The target is an acyl carrier protein from Massilia.

Target sequence: MSIDTFIGHFAEALETGAGALTPQTVFKDLDNWDSLAALSVIAMIDEHYGASIGGADLEKARSLQDLHELVAQRRA

Starting nanobody, numbered sequentially along the chain rather than by an antibody scheme: QVQLQESGGGLVQAGGSLRLSCAVSGISVSTTYLYWYRQAPGKQRELVAIILTSGRELYADSAKGRFTISRDNTKNTVYLQMDNLKPEDTAVYYCNARVRGLTYWGQGTQVTVSS

Predicted complex (target, then binder):
Amino acid sequence: MSIDTFIGHFAEALETGAGALTPQTVFKDLDNWDSLAALSVIAMIDEHYGASIGGADLEKARSLQDLHELVAQRRA
Amino acid sequence: QVQLQESGGGLVQAGGSLRLSCAVSGISVSTTYLYWYRQAPGKQRELVAIILTSGRELYADSAKGRFTISRDNTKNTVYLQMDNLKPEDTAVYYCNARVRGLTYWGQGTQVTVSS
């Protein structure tokens, strides 16, 4: 499962351009990041990856790469 | 053709309860991600609750402990039970469905909470 595909889905969930995001992006620093964005990302991860994550997981992850790795781990 | 139609809104006193319904046709609620949003006058639309296809429920902080999202697969309907209503809950409430990357909106139902 590609990190580029994950970033695309993440960008769609936040209604932002994928081209501005990289694996190193600290997603909690994005201008449009808030508690509602967090819920949209949780739903996106369930829809596309079948993984169950929560707000505590999003609090721990820093970069998009961190989040992608967490999702991969939860799918196993 | 997918259609969503909200109902159950109205005028209610603070502390009261309302149950909103979202009747869905053209798709099954059991295979669909269902969202409730609300929009107060002069404010941006905000997410209130989500029910995932698994049945897992997600709530915005403003809704936790007072609102309950649920679905009835036999009636193909999603509900938002709203208890202990406050004047700040006054808004137009919308249901929204997401399936396979497509998004569908209802027309909205007005909820007005008087003090």

All structures and changes in binding described here come from computation, not from measurement.

## Round 1: L52I

The binder mutation L52I, in CDR2, lowers computed binding. Isoleucine is as hydrophobic as leucine but branches closer to the backbone. Neither design can be placed reliably on the target, so contacts cannot explain the difference, and the starting design remains the current lead.

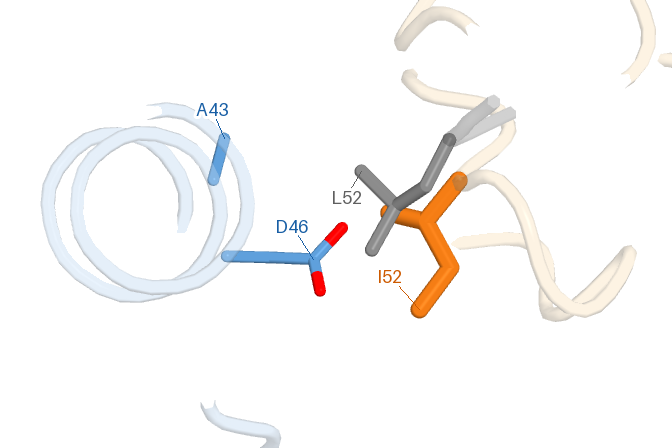
L52I near target A43 and D46, with the old side chain in gray, the new one in orange and target residues in blue. Dashes in these pictures mark polar contacts in a single prediction; some don't hold up in repeat predictions, and the text doesn't count them.

## Round 2: Y33Q

With Y33Q in CDR1, the nanobody is expected to be a stronger binder, and it now adopts a defined pose. Q33 hydrogen-bonds to target D46 and the backbone of A43, and rests against A43 and E47. An amide can both donate and accept hydrogen bonds without adding charge, which plausibly suits this acidic stretch of helix. This variant becomes the current lead.

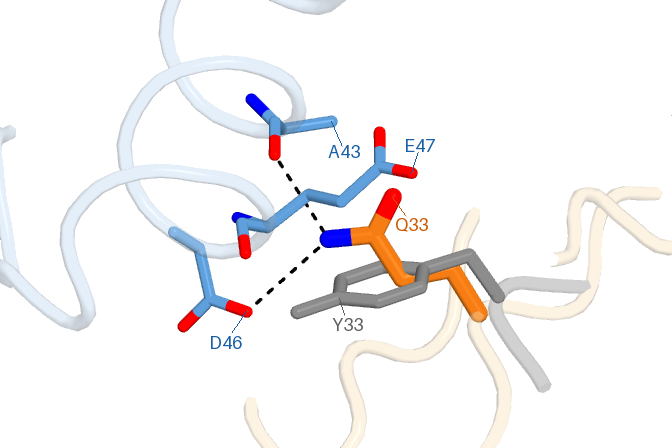
Y33Q with target A43, D46 and E47.

## Round 3: T32S

Next door in CDR1, T32S outperforms the current lead in silico and is carried forward. The mutation removes a methyl group and keeps the hydroxyl. Neither residue makes lasting contact with the target, so any benefit is probably indirect, perhaps through the shape of the loop.

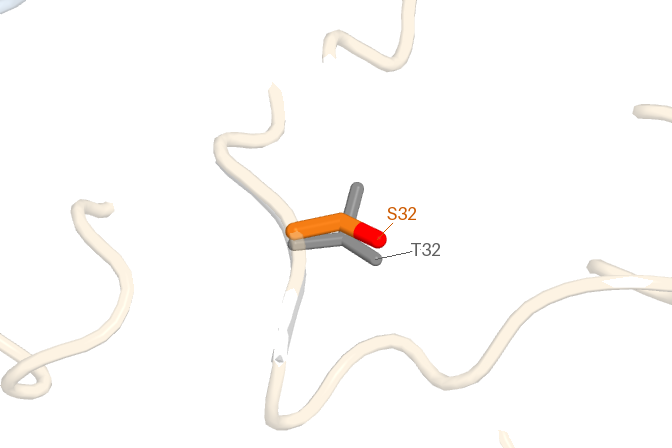
T32S, with no target residue close enough to be drawn.

## Round 4: L52N

L52N makes the nanobody far less likely to bind, by the model, and is dropped. In the current lead, binder L52 lies against target A43 and D46; with asparagine, no reliable pose remains. The two side chains are similar in size, but a polar amide is probably a poor replacement for the hydrocarbon that covers the methyl group of A43.

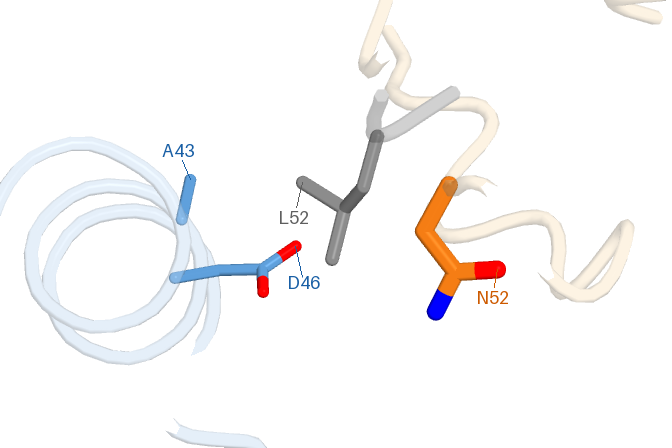
L52N with target A43 and D46.

## Round 5: T53H

Computed binding goes down with T53H in CDR2, so threonine stays. Histidine, like threonine, only grazes target D46, but the hydrogen bond from binder Q33 to D46 disappears. The ring may disturb that neighboring interaction while adding nothing of its own.

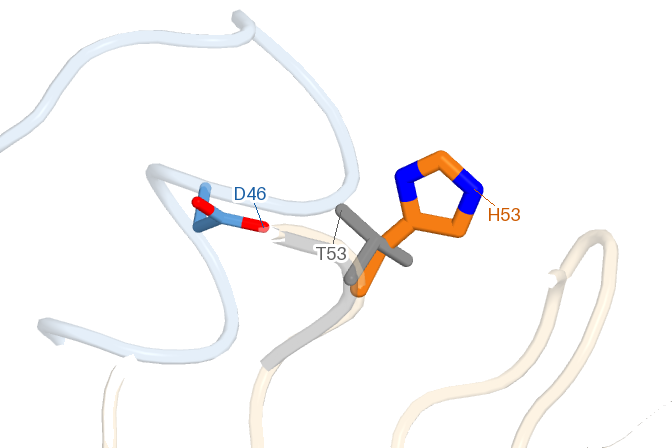
T53H with target D46.

## Round 6: L58V

The CDR2 mutation L58V gives what is expected to be a much weaker binder. Binder L58 sits against target I42 in a hydrophobic pairing, and the valine variant has no settled pose. Valine is also nonpolar, but it is shorter and branches earlier, so reach and shape probably matter here. Leucine is kept.

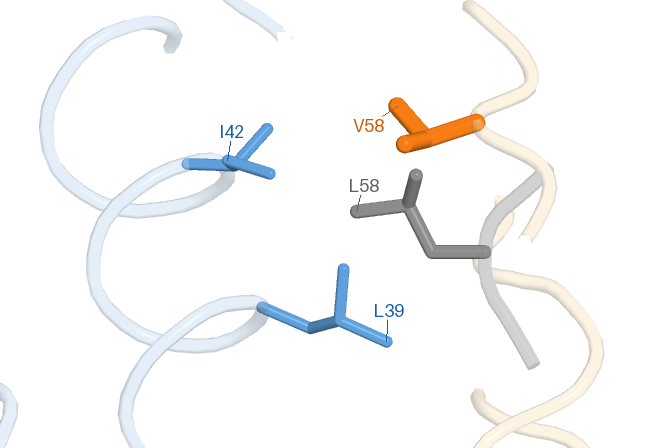
L58V with target L39 and I42.

## Round 7: R56S, L58I and G101K

Together, R56S and L58I in CDR2 and G101K in CDR3 underperform badly in silico and are discarded. In the current lead, binder R56 hydrogen-bonds to S52 and the backbone of I53 in a target loop, L58 meets target I42, and the G101 backbone hydrogen-bonds to target E47.

The variant cannot be placed reliably. Serine lacks the reach of arginine, isoleucine reshapes a hydrophobic contact, and lysine restricts a flexible backbone. Any of these could be responsible.

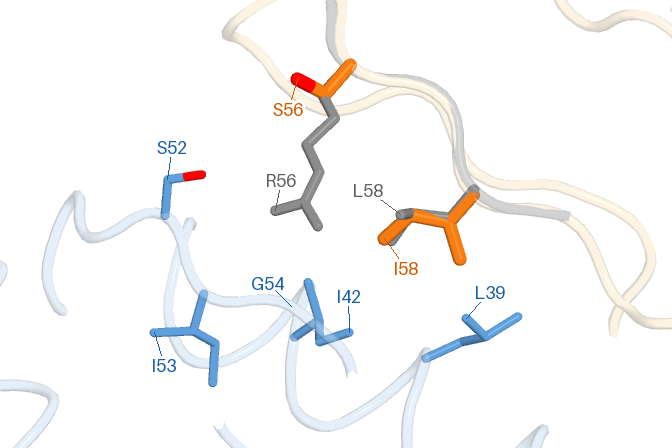
L58I and R56S, laid onto the earlier design's pose, with target L39, I42, S52, I53 and G54.

## Round 8: T31S, T53L and T103S

Combining T31S, T53L and T103S, one in each CDR, leaves computed binding about the same. Binder positions 31 and 103 make no steady contact before or after, while L53 brushes target E47 as well as D46. Elsewhere, binder I50 gains contact with target A43, and L58 with L39.

These added contacts bring no clear predicted gain, and the current lead stands. The three positions appear fairly tolerant, although opposing effects could be cancelling out.

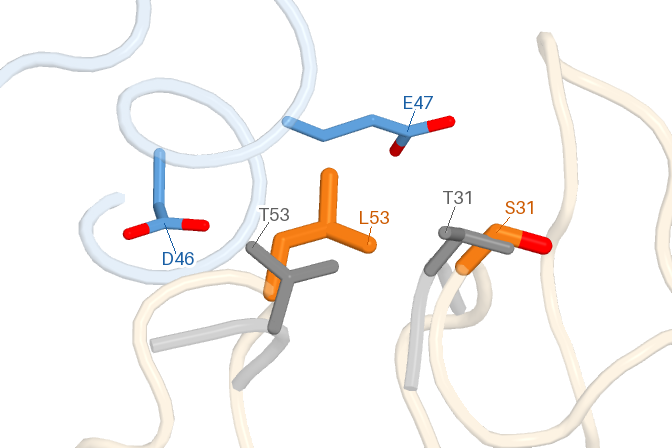
T53L and T31S with target D46 and E47.

## Round 9: Q33E, L52F and R98T

A variant carrying Q33E, L52F and R98T is far less likely to bind, by the model, and is not kept. In the current lead, binder R98 in CDR3 forms salt bridges with target E12 and E47, while Q33 and L52 both engage A43 and D46.

The defined pose is lost. Threonine removes a positive charge from an acidic patch, glutamate brings a negative one toward it, and phenylalanine adds bulk at position 52. Charge mismatch is a reasonable explanation, though no mutation is isolated.

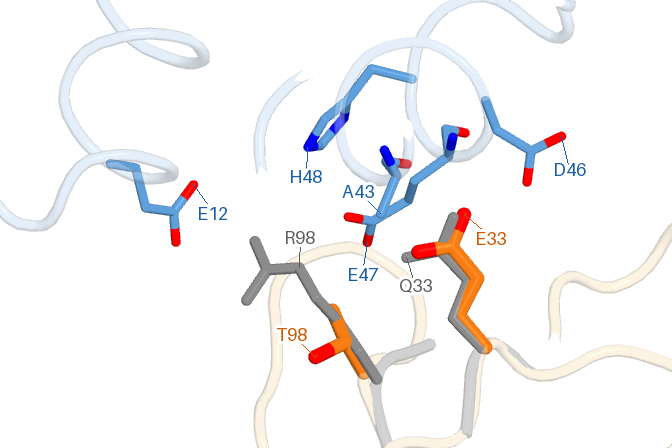
Q33E and R98T, laid onto the earlier design's pose, with target E12, A43, D46, E47 and H48.

## Round 10: Q33F

On its own, Q33F sends computed binding sharply down, and the variant no longer settles on the target. The phenylalanine side chain cannot make the hydrogen bonds that glutamine offers to target D46 and the A43 backbone. This suggests that binder position 33 needs a polar group, and Q33 is retained.

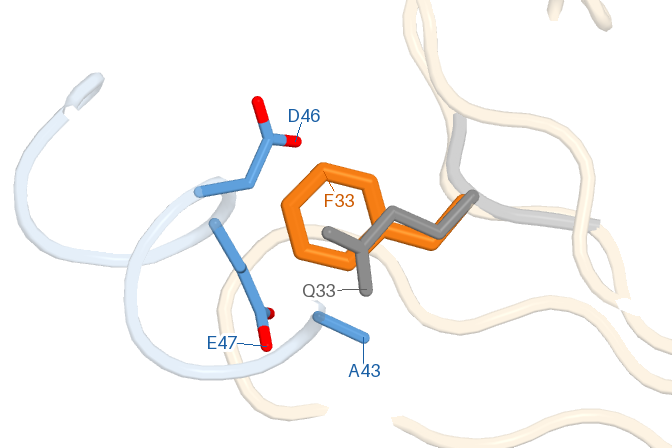
Q33F, laid onto the earlier design's pose, with target A43, D46 and E47.

## Round 11: L52I

Made this time in the current lead, L52I is expected to give a much weaker binder and is set aside. Leucine contacts both A43 and D46 on the target, whereas isoleucine keeps only D46. The two are isomers, so the result points to shape: branching near the backbone seems to leave A43 out of reach.

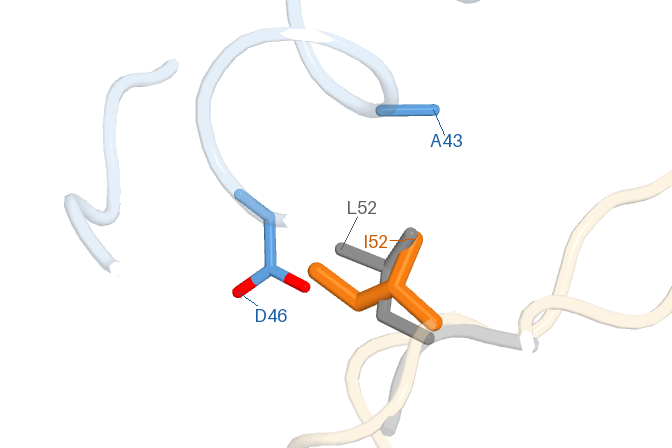
L52I with target A43 and D46.

## Round 12: L52M, R56K and R98K

The set L52M, R56K and R98K underperforms by a wide margin in silico, and the current lead is unchanged. With no dependable pose, the variant shows neither the fit of L52 against target A43 and D46, the hydrogen bonds from R56 to the target loop, nor the R98 salt bridges.

Each mutation is conservative, and the net charge is preserved. However, lysine lacks the flat guanidinium group that lets arginine bond in several directions, and methionine is unbranched and more flexible than leucine. Geometry probably matters in at least one of these places.

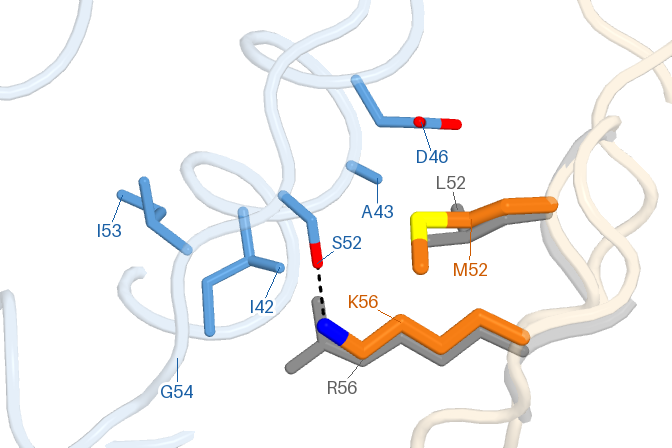
R56K and L52M with target I42, A43, D46, S52, I53 and G54.

## Round 13: Q33Y, T53V and T103A

Computed binding goes up with Q33Y, T53V and T103A, and all three enter the current lead. Binder Y33 hydrogen-bonds to target D46, including its backbone, and lies along D46 and E47, giving up the contacts that glutamine made with A43. Binder I50 now touches A43. V53 loses the faint contact of threonine with D46, and position 103 still makes no steady contact.

Tyrosine is phenylalanine with a hydroxyl added, which supports the idea that position 33 needs a hydrogen-bonding group. Yet replacing this same tyrosine helped in round 2, when positions 32, 53 and 103 were all threonine. Its value may depend on those residues, or the gain may come from the accompanying mutations.

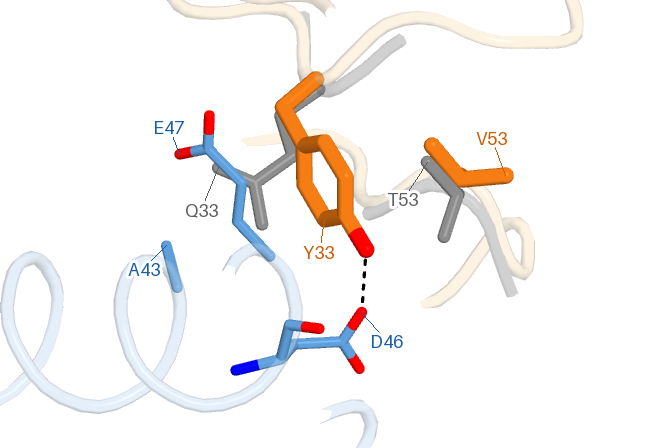
Q33Y and T53V with target A43, D46 and E47.

## Round 14: G101V

G101V in CDR3 makes the nanobody less likely to bind, by the model, and glycine is kept. Binder G101 now only skims target E47, and valine loses even that contact. Glycine allows backbone angles that valine disfavors, which may help the loop approach the target.

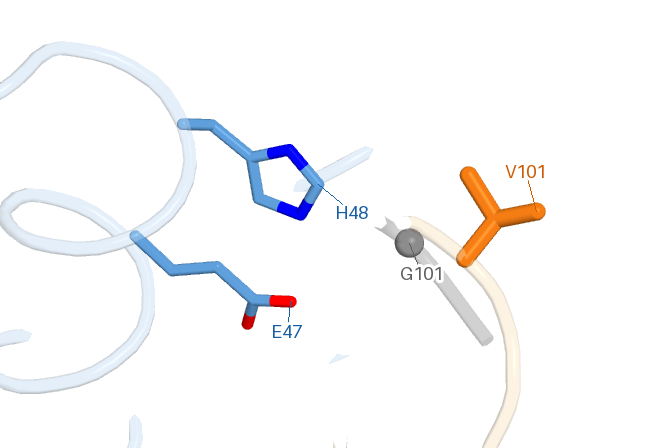
G101V with target E47 and H48.

## Round 15: A103N

Further along CDR3, A103N underperforms the current lead in silico and is left out. Neither alanine nor asparagine has a persistent contact with the target, so the interface offers no explanation for the decline.

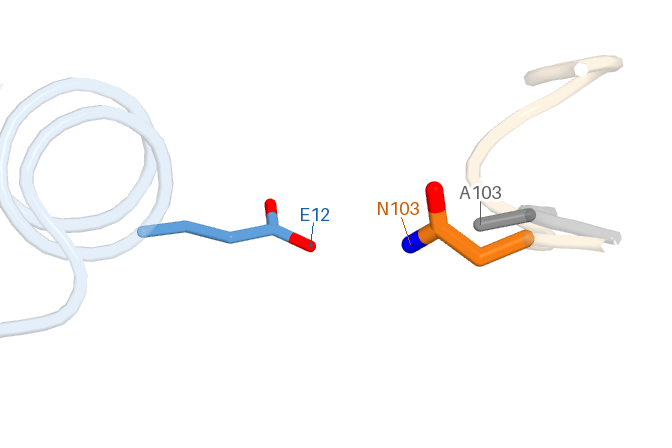
A103N with target E12.

## Round 16: Y33K, L58F and Y59F

With Y33K, L58F and Y59F, the nanobody is expected to be a far weaker binder, and the set is rejected. In the current lead, binder Y33 engages target D46 and E47, L58 meets I42, and Y59 in CDR2 lightly touches L39. The variant has no clear pose.

Lysine might seem well matched to acidic neighbors, but it gives up the broad ring of tyrosine. Meanwhile, position 58 gains bulk and position 59 loses a hydroxyl, so the cause cannot be singled out.

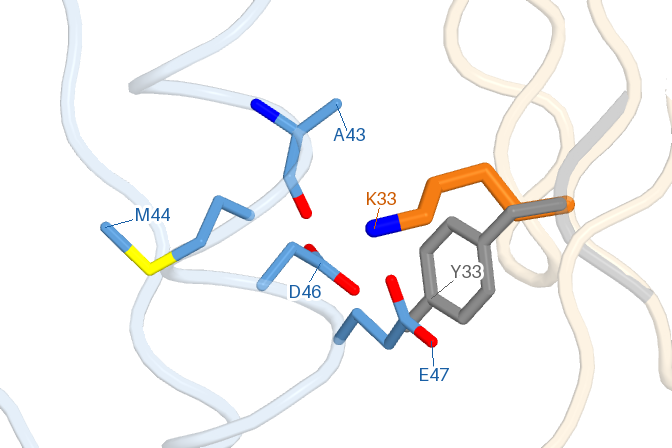
Y33K, laid onto the earlier design's pose, with target A43, M44, D46 and E47.

## Round 17: L52G, Y59F and G101Y

L52G, Y59F and G101Y together bring a steep fall in computed binding and are not adopted. The pose becomes uncertain. Glycine removes the binder side chain that covers target A43 and D46, tyrosine puts a large ring where G101 passes E47, and F59 lacks the hydroxyl of a residue bordering L39. Earlier single mutations make positions 52 and 101 plausible causes, while Y59F has never been tested alone.

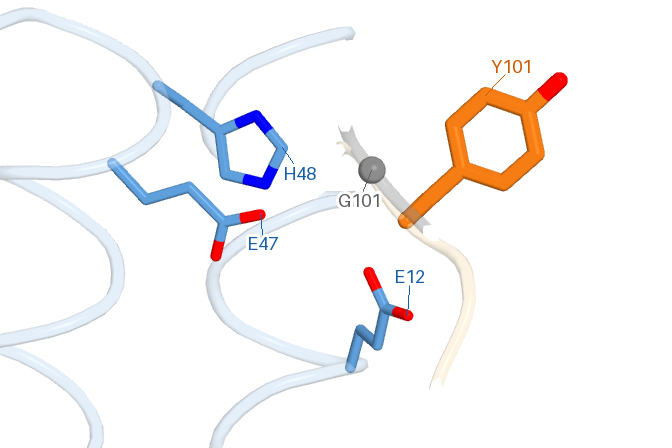
G101Y, laid onto the earlier design's pose, with target E12, E47 and H48.

## Round 18: I50L, L52Y and L58P

The CDR2 mutations I50L, L52Y and L58P leave the nanobody much less likely to bind, by the model, so the current lead holds. Binder I50 normally rests on target L39 and A43, L52 on A43 and D46, and L58 on I42. The variant finds no convincing pose, probably because this largely hydrophobic surface is reshaped throughout. Proline may also distort the backbone.

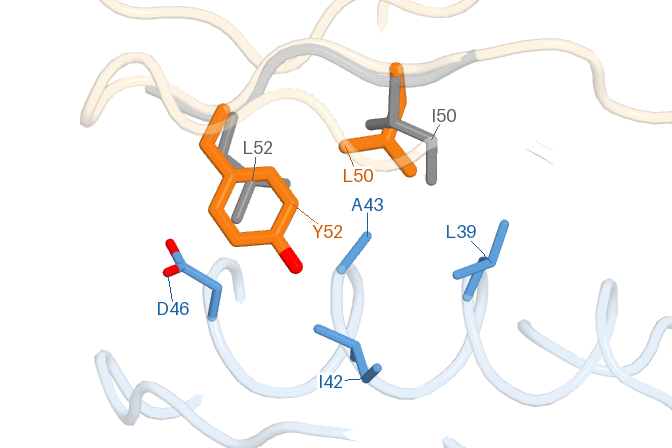
L52Y and I50L, laid onto the earlier design's pose, with target L39, I42, A43 and D46.

## Round 19: Y59D

Y59D underperforms heavily in silico and is not carried forward. Binder Y59 has only marginal contact with target L39, too little to explain why the variant loses its pose. Aspartate may be unwelcome near a hydrophobic residue on an acidic target, or the tyrosine ring may support the nanobody's own structure.

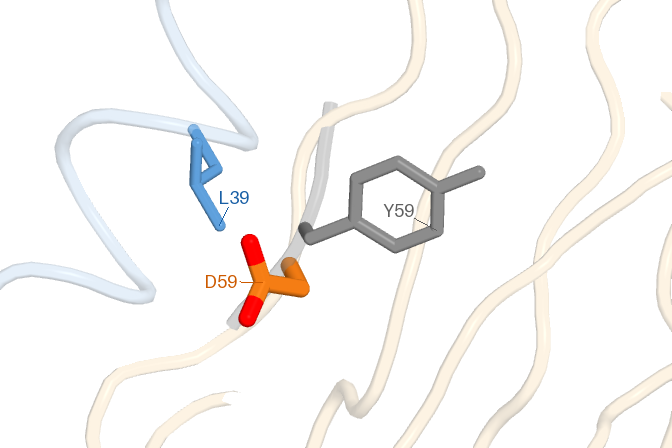
Y59D with target L39.

## What the target wants from a binder

The best design overall comes from round 13 and differs from the start by T32S, T53V and T103A.

Final sequence: QVQLQESGGGLVQAGGSLRLSCAVSGISVSTSYLYWYRQAPGKQRELVAIILVSGRELYADSAKGRFTISRDNTKNTVYLQMDNLKPEDTAVYYCNARVRGLAYWGQGTQVTVSS

It is predicted to bind far better than the start, with moderate confidence in the modelled interface. None of the three changed residues makes steady contact with the target, so their effect is presumably indirect.

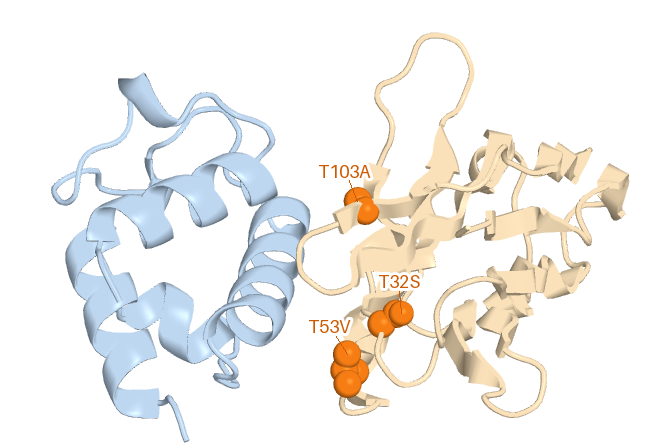
The final complex, with the target in pale blue, the binder in pale orange and side chains that differ from the start as orange spheres.

The predictions favor a closely fitted hydrophobic surface over target L39, I42 and A43. Binder Y35 and I50 meet A43, I50 and the framework residue L47 meet L39, and leucines at 52 and 58 cover A43 and I42. The evidence is strongest for those two leucines, where even a similar nonpolar replacement sharply lowers computed binding.

Around this patch, the predictions favor polar partners: tyrosine or glutamine at binder position 33 to hydrogen-bond with target D46, R56 for the target loop at S52 and I53, and R98 for target E12 and E47. Both arginines were changed only in combinations, so their individual importance is less certain.

The mutations to avoid, by the model, are those that reshape either leucine, put a purely nonpolar ring at position 33, histidine at 53, aspartate at 59 or asparagine at 103, or add bulk in place of G101.